Side-chain edits in a minibinder directed at an anti-sigma-factor antagonist

The target was an anti-sigma-factor antagonist from the bacterial order Micrococcales, and the sequence used may represent one domain of the protein. The binder was a helical miniprotein of 71 residues. All structures and changes in binding described here came from a computational model that assessed predicted interfaces, and none was measured.

Target sequence: MTISDLAHGGITHTRNGGGVVIRIWGEVDAALRDDASAAMAAVLADPGPVVIDARDVTFIDSTGLAFILQLHKHGSEESREVVLRDPAPRLTELLELAAVGDLVRVERTPVPPTEQTSQSLSSR

Starting binder sequence: MSVEELIEFVSSLIEYVLNQPGIGEESRKKLEELLEQLEKIVEEYAKRKSDDEIIEEIVKILRSVVSVILN

This is the structural model for those sequences.
Amino acid sequence: MTISDLAHGGITHTRNGGGVVIRIWGEVDAALRDDASAAMAAVLADPGPVVIDARDVTFIDSTGLAFILQLHKHGSEESREVVLRDPAPRLTELLELAAVGDLVRVERTPVPPTEQTSQSLSSR
Amino acid sequence: MSVEELIEFVSSLIEYVLNQPGIGEESRKKLEELLEQLEKIVEEYAKRKSDDEIIEEIVKILRSVVSVILN
């Protein structure tokens, strides 16, 4: 069931016994404020590494950038690893424009061959 | 990013940070100064400067706002 019929993106989080994985996708903007707050609360409540999985982000506005930067700042202050996973070029370009491309740690994962059938490179 | 999109992006970022609970007075004052700088740049854009020059100025403001967020 799609609770967010009119939302064009999402933020969710999962705790995995020693860290937090935050998934963001679609259009990441102020409509996701409550979900972003819930993810931040989970990070504040649980120590361990934080992963921001951004593989399916199509758009990000200033509130989305602020969310990523606030997570990064928290990690720096608490000596917690915070990584941004699989950002699209658009997000990477925004980070460079903001002069934080070398500060926000980026991780890349390979795409399994069988899953590329949905649209290998079609979203370029 | 167009000049107009960048202006809106940076303006929205400043307003977002200004509305965060617990923002310190020093940070508030700096953000208000950055917003004033942005407003001046917008006024000058209509009259004198090329898109590239305006973009450079706004990017400097964006980076200053990001520095406030990270400190």

The site on the target comprised a helical stretch from Ser62 to Lys73, a second from Leu94 to Ala98, and adjoining loop residues, including Asp61, Ala99 and Val100. It combined nonpolar side chains, notably Leu65, Leu69, Leu94 and Leu97, with small and polar ones. The starting binder met this surface with Phe9, Leu13 and Tyr16 of its first helix and Val59, Leu62, Arg63, Val66, Ile69 and Leu70 of its third.

A script chose the edits, all of which were made in the binder. Each variant was built from, and compared with, the best design available at the time, called the parent.

1. Leu13→Gln, in the first helix, was predicted to be strongly deleterious. In the parent, the leucine packed against the target's Ser62. With glutamine, the model could not place the binder reliably, so no new contacts could be assigned. Glutamine is similar in size to leucine but ends in a polar amide, which suggested that the position needed nonpolar character. The starting design remained the parent.

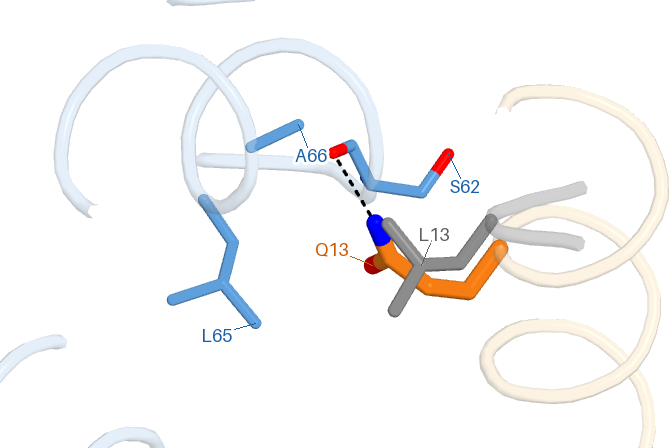
Leu13→Gln beside the target's Ser62, Leu65 and Ala66, with the old side chain in gray, the new one in orange and target residues in blue. Each close-up shows one of several predicted models, with close polar atoms joined by dashes; a bond that most other predictions lack is treated as absent in the text.

2. With Leu13→Lys, the variant ranked far worse than the parent. The binding arrangement again became uncertain, leaving no dependable counterpart to the leucine's contact with target Ser62. Lysine has a long hydrocarbon stem, but its charged tip is costly to remove from water. Together with the glutamine result, this pointed to a sheltered position poorly suited to polar groups, whether charged or neutral.

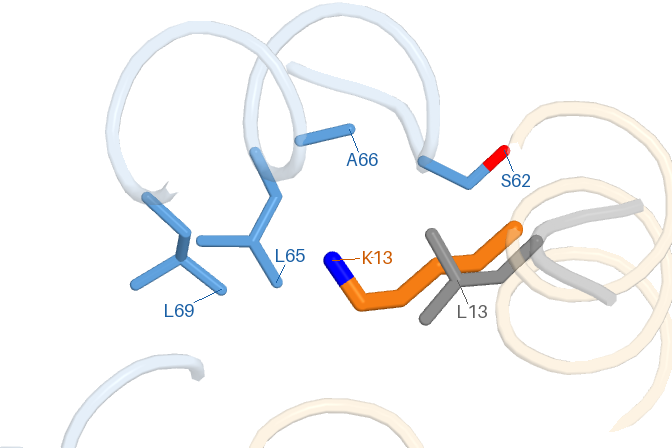
Leu13→Lys with the target's Ser62, Leu65, Ala66 and Leu69.

3. Arg63→Met, in the third helix, scored far below the parent. The arginine had packed against the target's Ala98 and Ala99 and formed a hydrogen bond to the backbone of target Leu97. Methionine kept the packing but had no donor for that bond. Elsewhere, a backbone hydrogen bond from binder Ile69 to target Lys73 disappeared, and one between binder Leu13 and target Ser62 appeared. Backbone carbonyls near the end of a helix often lack partners, so the arginine's ability to satisfy one was a likely source of its value.

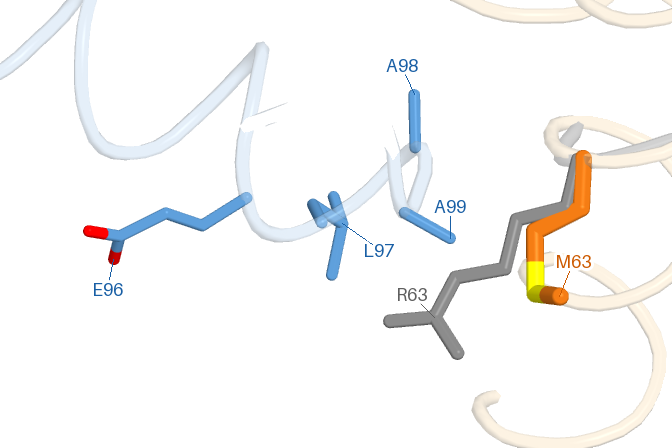
Arg63→Met and the target segment comprising Glu96, Leu97, Ala98 and Ala99.

4. The variant carrying Asn71→Pro, at the binder's C-terminus, ranked worse. The asparagine had only grazed the target's Lys73, whereas proline packed against it. Binder Leu70 also gained contact with target Lys73 and Val100, and binder Arg63 with target Leu97. These additions did not explain the decline, although proline's rigid ring and missing backbone NH may have disturbed the end of the helix. The edit was discarded.

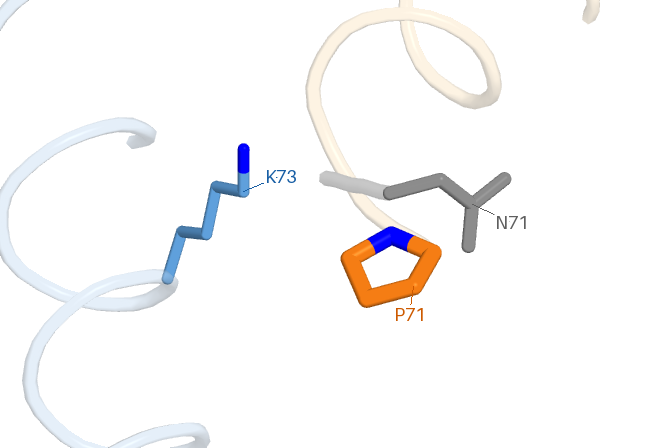
Asn71→Pro next to the target's Lys73.

5. Phe9→Gln, in the first helix, was predicted to make the binder bind much more weakly. The aromatic ring had lain against the target's Asp61, Ser62, Leu65 and Leu94. Glutamine retained contact with the first two and formed hydrogen bonds with target Ser62, but lost both leucines. Further changes included a salt bridge from binder Glu5 to target Arg90, packing of binder Met1 on target Leu97, and a backbone hydrogen bond from binder Leu13 to target Ser62. The new interactions apparently could not compensate for uncovering the nonpolar patch beneath the ring.

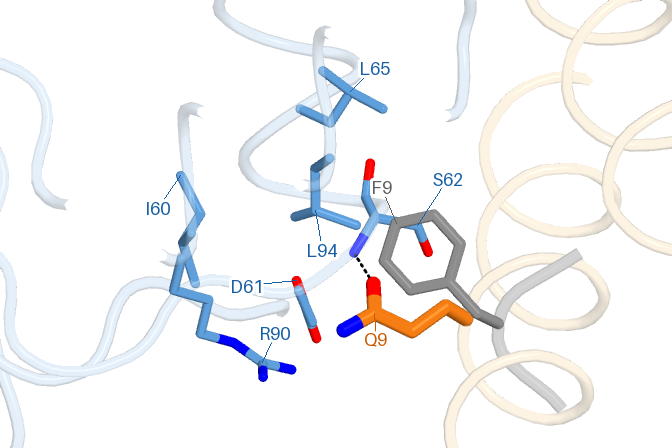
Phe9→Gln among the target's Asp61, Ser62, Leu65, Arg90 and Leu94.

6. Phe9→Leu, Arg63→Thr and Val66→Ile together scored far below the parent. No trustworthy complex emerged. The edits had replaced the ring covering target Leu65 and Leu94, removed the long donor that reached the backbone of target Leu97, and enlarged a side chain resting on target Leu69. Loss of the arginine might have sufficed, given variant 3, but the combination did not reveal whether either conservative hydrophobic edit was tolerable alone.

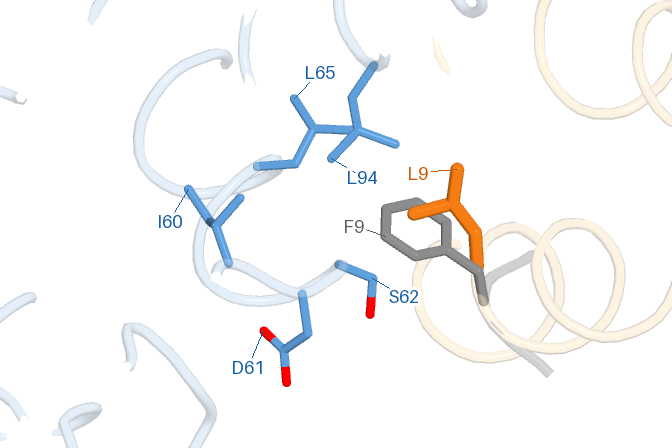
Phe9→Leu with the target's Asp61, Ser62, Leu65 and Leu94.

7. Ile58→Thr, in the third helix, ranked better, and this variant became the parent. Neither isoleucine nor threonine made persistent contact with the target, so the interface offered no direct explanation. Threonine preserves the branching of isoleucine while being smaller and more polar, and it may have subtly altered how the binder's helices sat together.

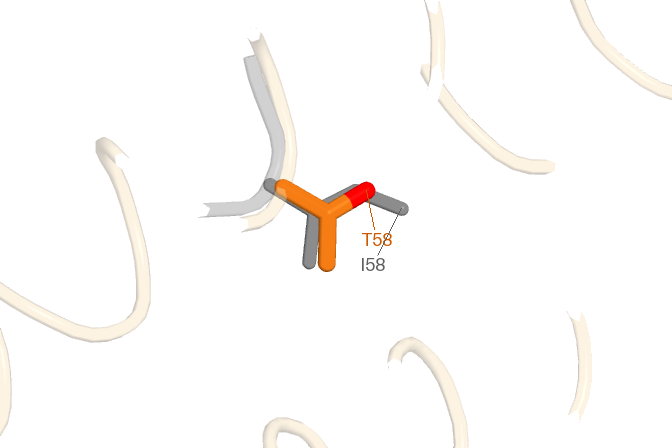
Ile58→Thr, with no target residue near enough to be drawn.

8. Arg63→Glu was predicted to be highly deleterious. Like methionine, glutamate still packed against the target's Ala98 and Ala99 but lost the hydrogen bond to the backbone of target Leu97. A carboxylate cannot ordinarily donate to a carbonyl, and its negative charge is poorly matched to the C-terminal end of a helix. The shared loss strengthened the inference that the donor mattered more than simply filling the space.

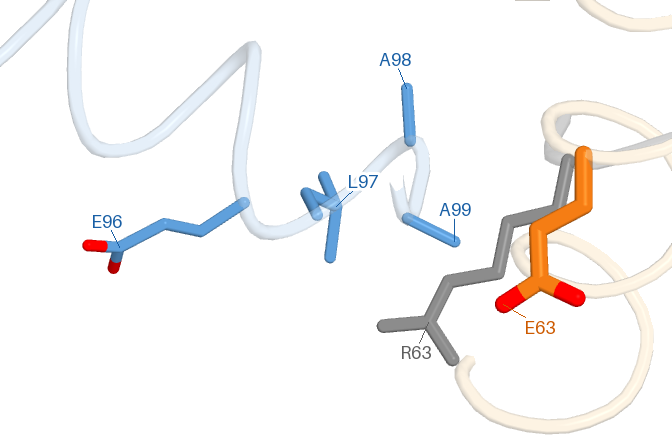
Arg63→Glu facing the target's Glu96, Leu97, Ala98 and Ala99.

9. A variant combining Ser12→His and Leu13→His ranked far worse. In the parent, binder Ser12 lay at the fringe of target Ser62 and binder Leu13 packed against it; with the histidines, the model found no reliable docking arrangement. Two polar rings may have crowded this part of the interface. The result agreed with the earlier polar replacements at position 13, though it did not isolate either histidine.

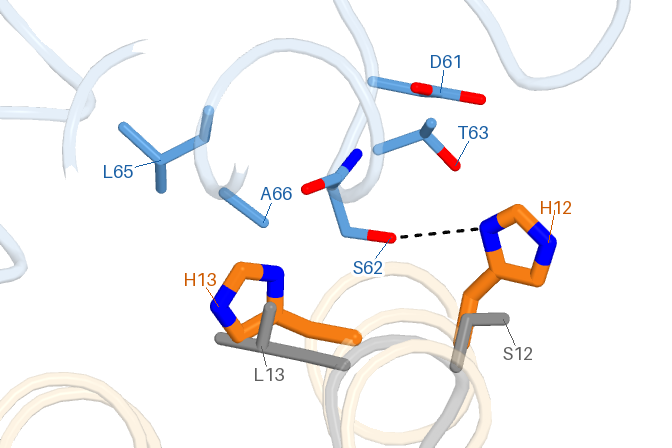
Ser12→His and Leu13→His near the target's Asp61, Ser62, Thr63, Leu65 and Ala66.

10. Phe9→Asn, Leu13→His and Leu70→Tyr, made together, also scored far below the parent. The placement of the binder was too uncertain for contacts to be read. Polar groups had replaced both the ring over target Leu65 and Leu94 and the leucine against target Ser62, while a larger aromatic had replaced a leucine touching target Leu69. The first two positions had already proved sensitive, so nothing separate could be concluded about the tyrosine.

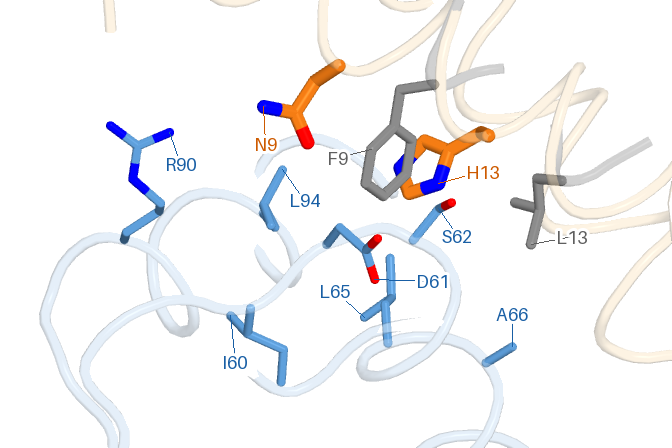
Phe9→Asn and Leu13→His with the target's Asp61, Ser62, Leu65, Ala66 and Leu94.

11. The combination of Ser12→Asn, Gln37→Glu and Ile61→Val was predicted to be beneficial, and all three edits were carried forward. Asparagine, like the serine before it, only brushed the target's Ser62. Binder positions 37 and 61, in the second and third helices, had no lasting target contact before or after. The contacts therefore did not account for the gain, and no single edit could be credited with it.

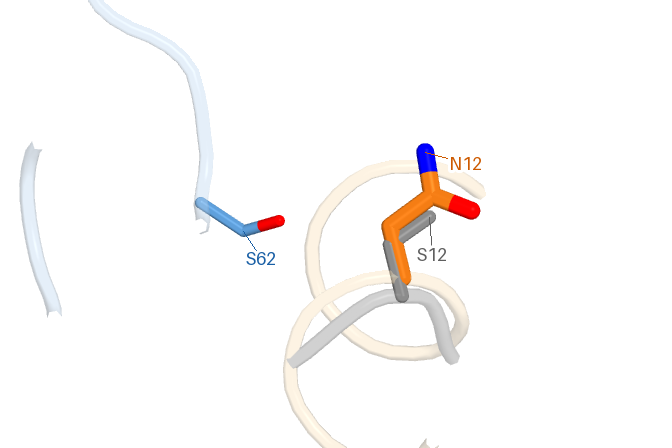
Ser12→Asn beside the target's Ser62.

12. With Arg63→Ala, the binder was predicted to bind more weakly. In this parent, the arginine donated hydrogen bonds to the backbone of both Glu96 and Leu97 of the target. Alanine lost these and made only marginal contact with target Ala98 and Ala99, while binder Val66 gained packing on target Val100. The decline again fitted a need for the donor. It was smaller than with methionine or glutamate, but the parents differed and the contacts gave no clear reason.

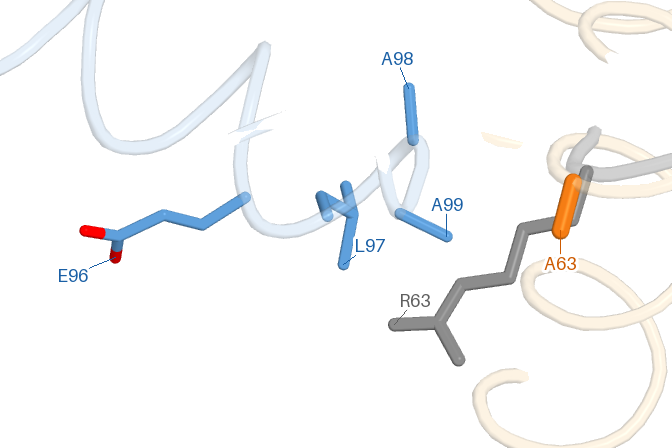
Arg63→Ala opposite the target's Glu96, Leu97, Ala98 and Ala99.

13. Leu62→Met, in the third helix, was predicted to be neutral, and the parent was retained. Methionine packed against the target's Leu97 and Ala98 just as leucine had, suggesting that a flexible nonpolar side chain of similar size could serve here. Binder Tyr16 gained contact with target Gln70, and the backbone hydrogen bond between binder Ile69 and target Lys73 was lost. That bond thus appeared to be dispensable.

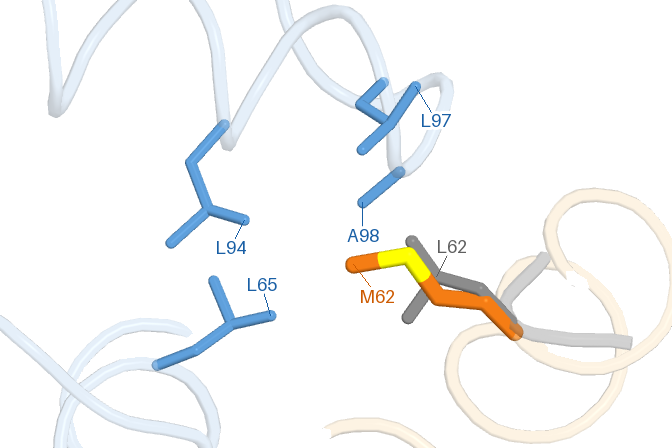
Leu62→Met with the target's Leu65, Leu94, Leu97 and Ala98.

14. Val3→Pro and Ser67→Gln jointly scored above the parent, and the variant took its place. Neither position, in the first and third helices respectively, engaged the target steadily in either form, so the contacts left the improvement unexplained. Proline is often accommodated in the first turn of a helix, and glutamine favors helical structure more than serine does. An effect on the binder's own conformation was therefore plausible, but the contributions could not be separated.

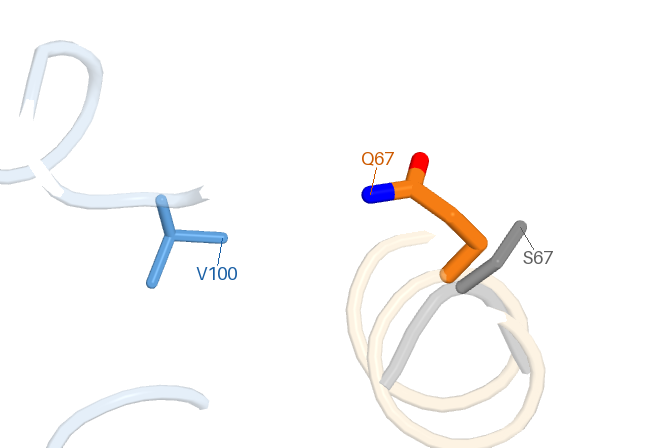
Ser67→Gln near the target's Val100.

15. The variant bearing Leu62→Tyr, Arg63→Met and Ile69→Glu ranked far worse, and its complex could not be modelled with confidence. It put a bulky ring where leucine had fitted against target Leu97 and Ala98, removed the donor to the target backbone, and introduced a charge where isoleucine had rested on target Leu69. Each change was potentially unfavorable, but only the methionine had been shown to be deleterious by itself.

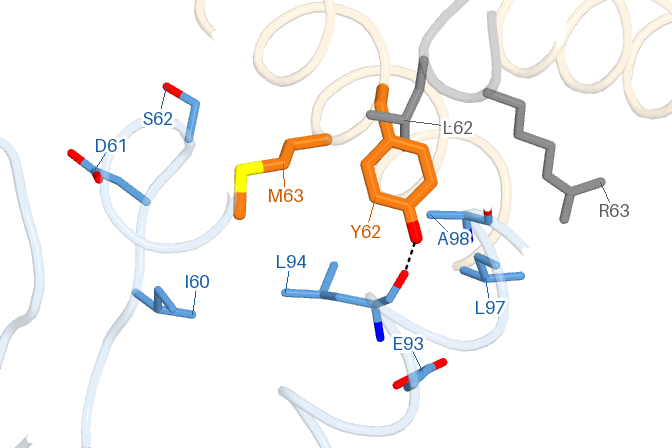
Leu62→Tyr and Arg63→Met with target residues including Glu93, Leu94, Leu97 and Ala98.

16. Leu35→Arg, in the second helix, ranked about level with the parent and was not adopted. Neither side chain had a sustained contact with the target. This probably explained why so large a chemical change had little predicted effect, in contrast to the introduction of a positive charge at binder position 13.

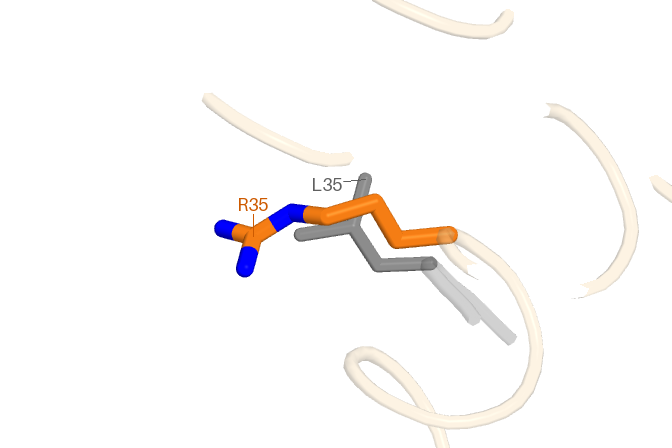
Leu35→Arg, with no target residue within drawing range.

17. Met1→Pro, Gln20→Glu and Asp52→Glu together were predicted to be neutral, leaving the parent unchanged. Binder positions 1 and 52 made no steady target contact. In the loop after the first helix, Gln20 had lightly touched target Gln70; glutamate did likewise and also approached target Arg33, against which binder Tyr16 now packed. Although the glutamate and arginine carried opposite charges, their contact was probably too slight to help.

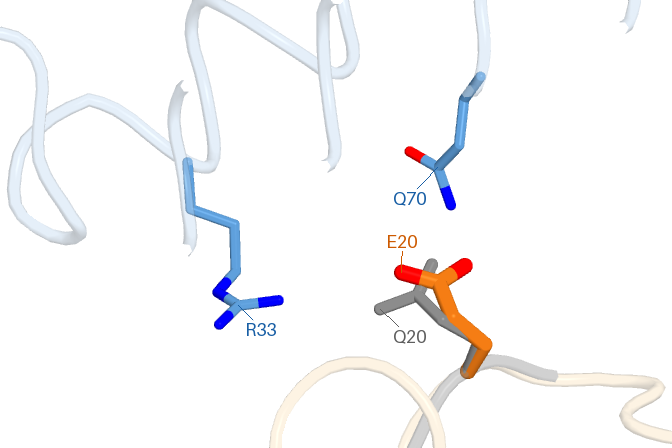
Gln20→Glu with the target's Arg33 and Gln70.

18. Paired with Lys60→Arg, Gln20→Glu again scored about the same as the parent, and neither edit was kept. The glutamate remained at the margin of target Gln70, while the conservative exchange in the third helix involved no consistent target contact. Variants 17 and 18 together suggested that binder position 20 accepted an amide or an acid without a clear preference.

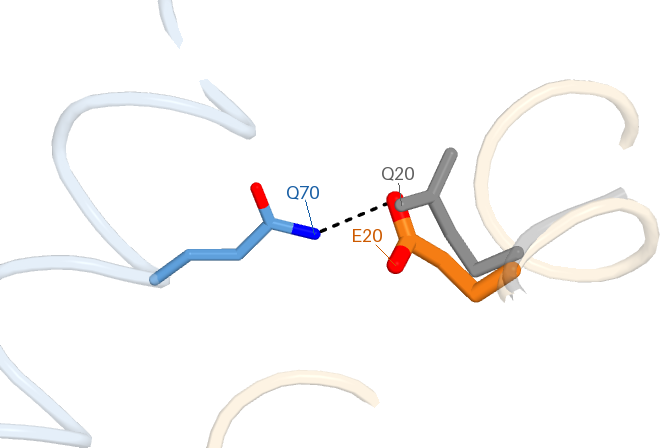
Gln20→Glu beside the target's Gln70.

19. Ile41→Val and Glu44→Lys left the ranking essentially unchanged and were not retained. Both lay in the second helix and lacked stable contact with the target before and after editing. The shortened side chain and reversed charge were presumably too far from the interface to influence it.

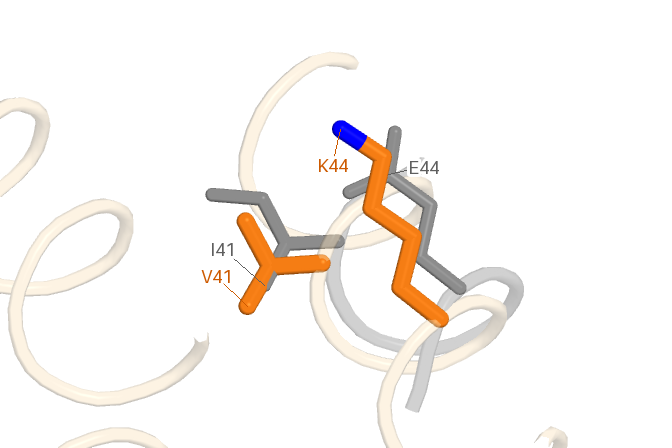
Ile41→Val and Glu44→Lys, with no target residue close enough to appear.

The best design overall was variant 14, which ranked far better than the start and had a confidently predicted interface. It carried Val3→Pro, Ser12→Asn, Gln37→Glu, Ile58→Thr, Ile61→Val and Ser67→Gln.

Final binder sequence: MSPEELIEFVSNLIEYVLNQPGIGEESRKKLEELLEELEKIVEEYAKRKSDDEIIEETVKVLRSVVQVILN

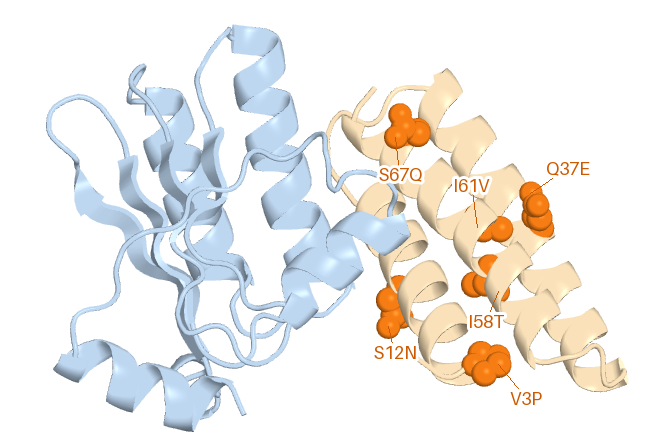
The final complex, with the target in pale blue, the binder in pale orange and side chains that differ from the start as orange spheres.

The predictions favored preserving the original contact residues. On the binder's first helix, they favored a large nonpolar side chain, Phe9, over the target's Leu65 and Leu94, and a nonpolar Leu13 against target Ser62. Binder Tyr16 packed on target Thr63 and Ala66 and, in the final design, hydrogen-bonded to target Gln70, although it was never edited. On the third helix, they favored Arg63 as a long donor to the backbone of target Leu97, with leucine or methionine at binder position 62 against target Leu97 and Ala98. Binder Val59 also covered target Leu97, and binder Val66, Ile69 and Leu70 clustered around target Leu69; these aliphatic residues persisted, but none was tested alone.

The changes to avoid, according to the model, were polar replacements at binder positions 9 and 13, loss of the arginine at 63, and proline at the C-terminus. Additional contacts did not by themselves improve a design. The predicted gains came from edits at or beyond the edge of the interface, made while its nonpolar packing and the arginine's hydrogen bond to the target backbone stayed intact.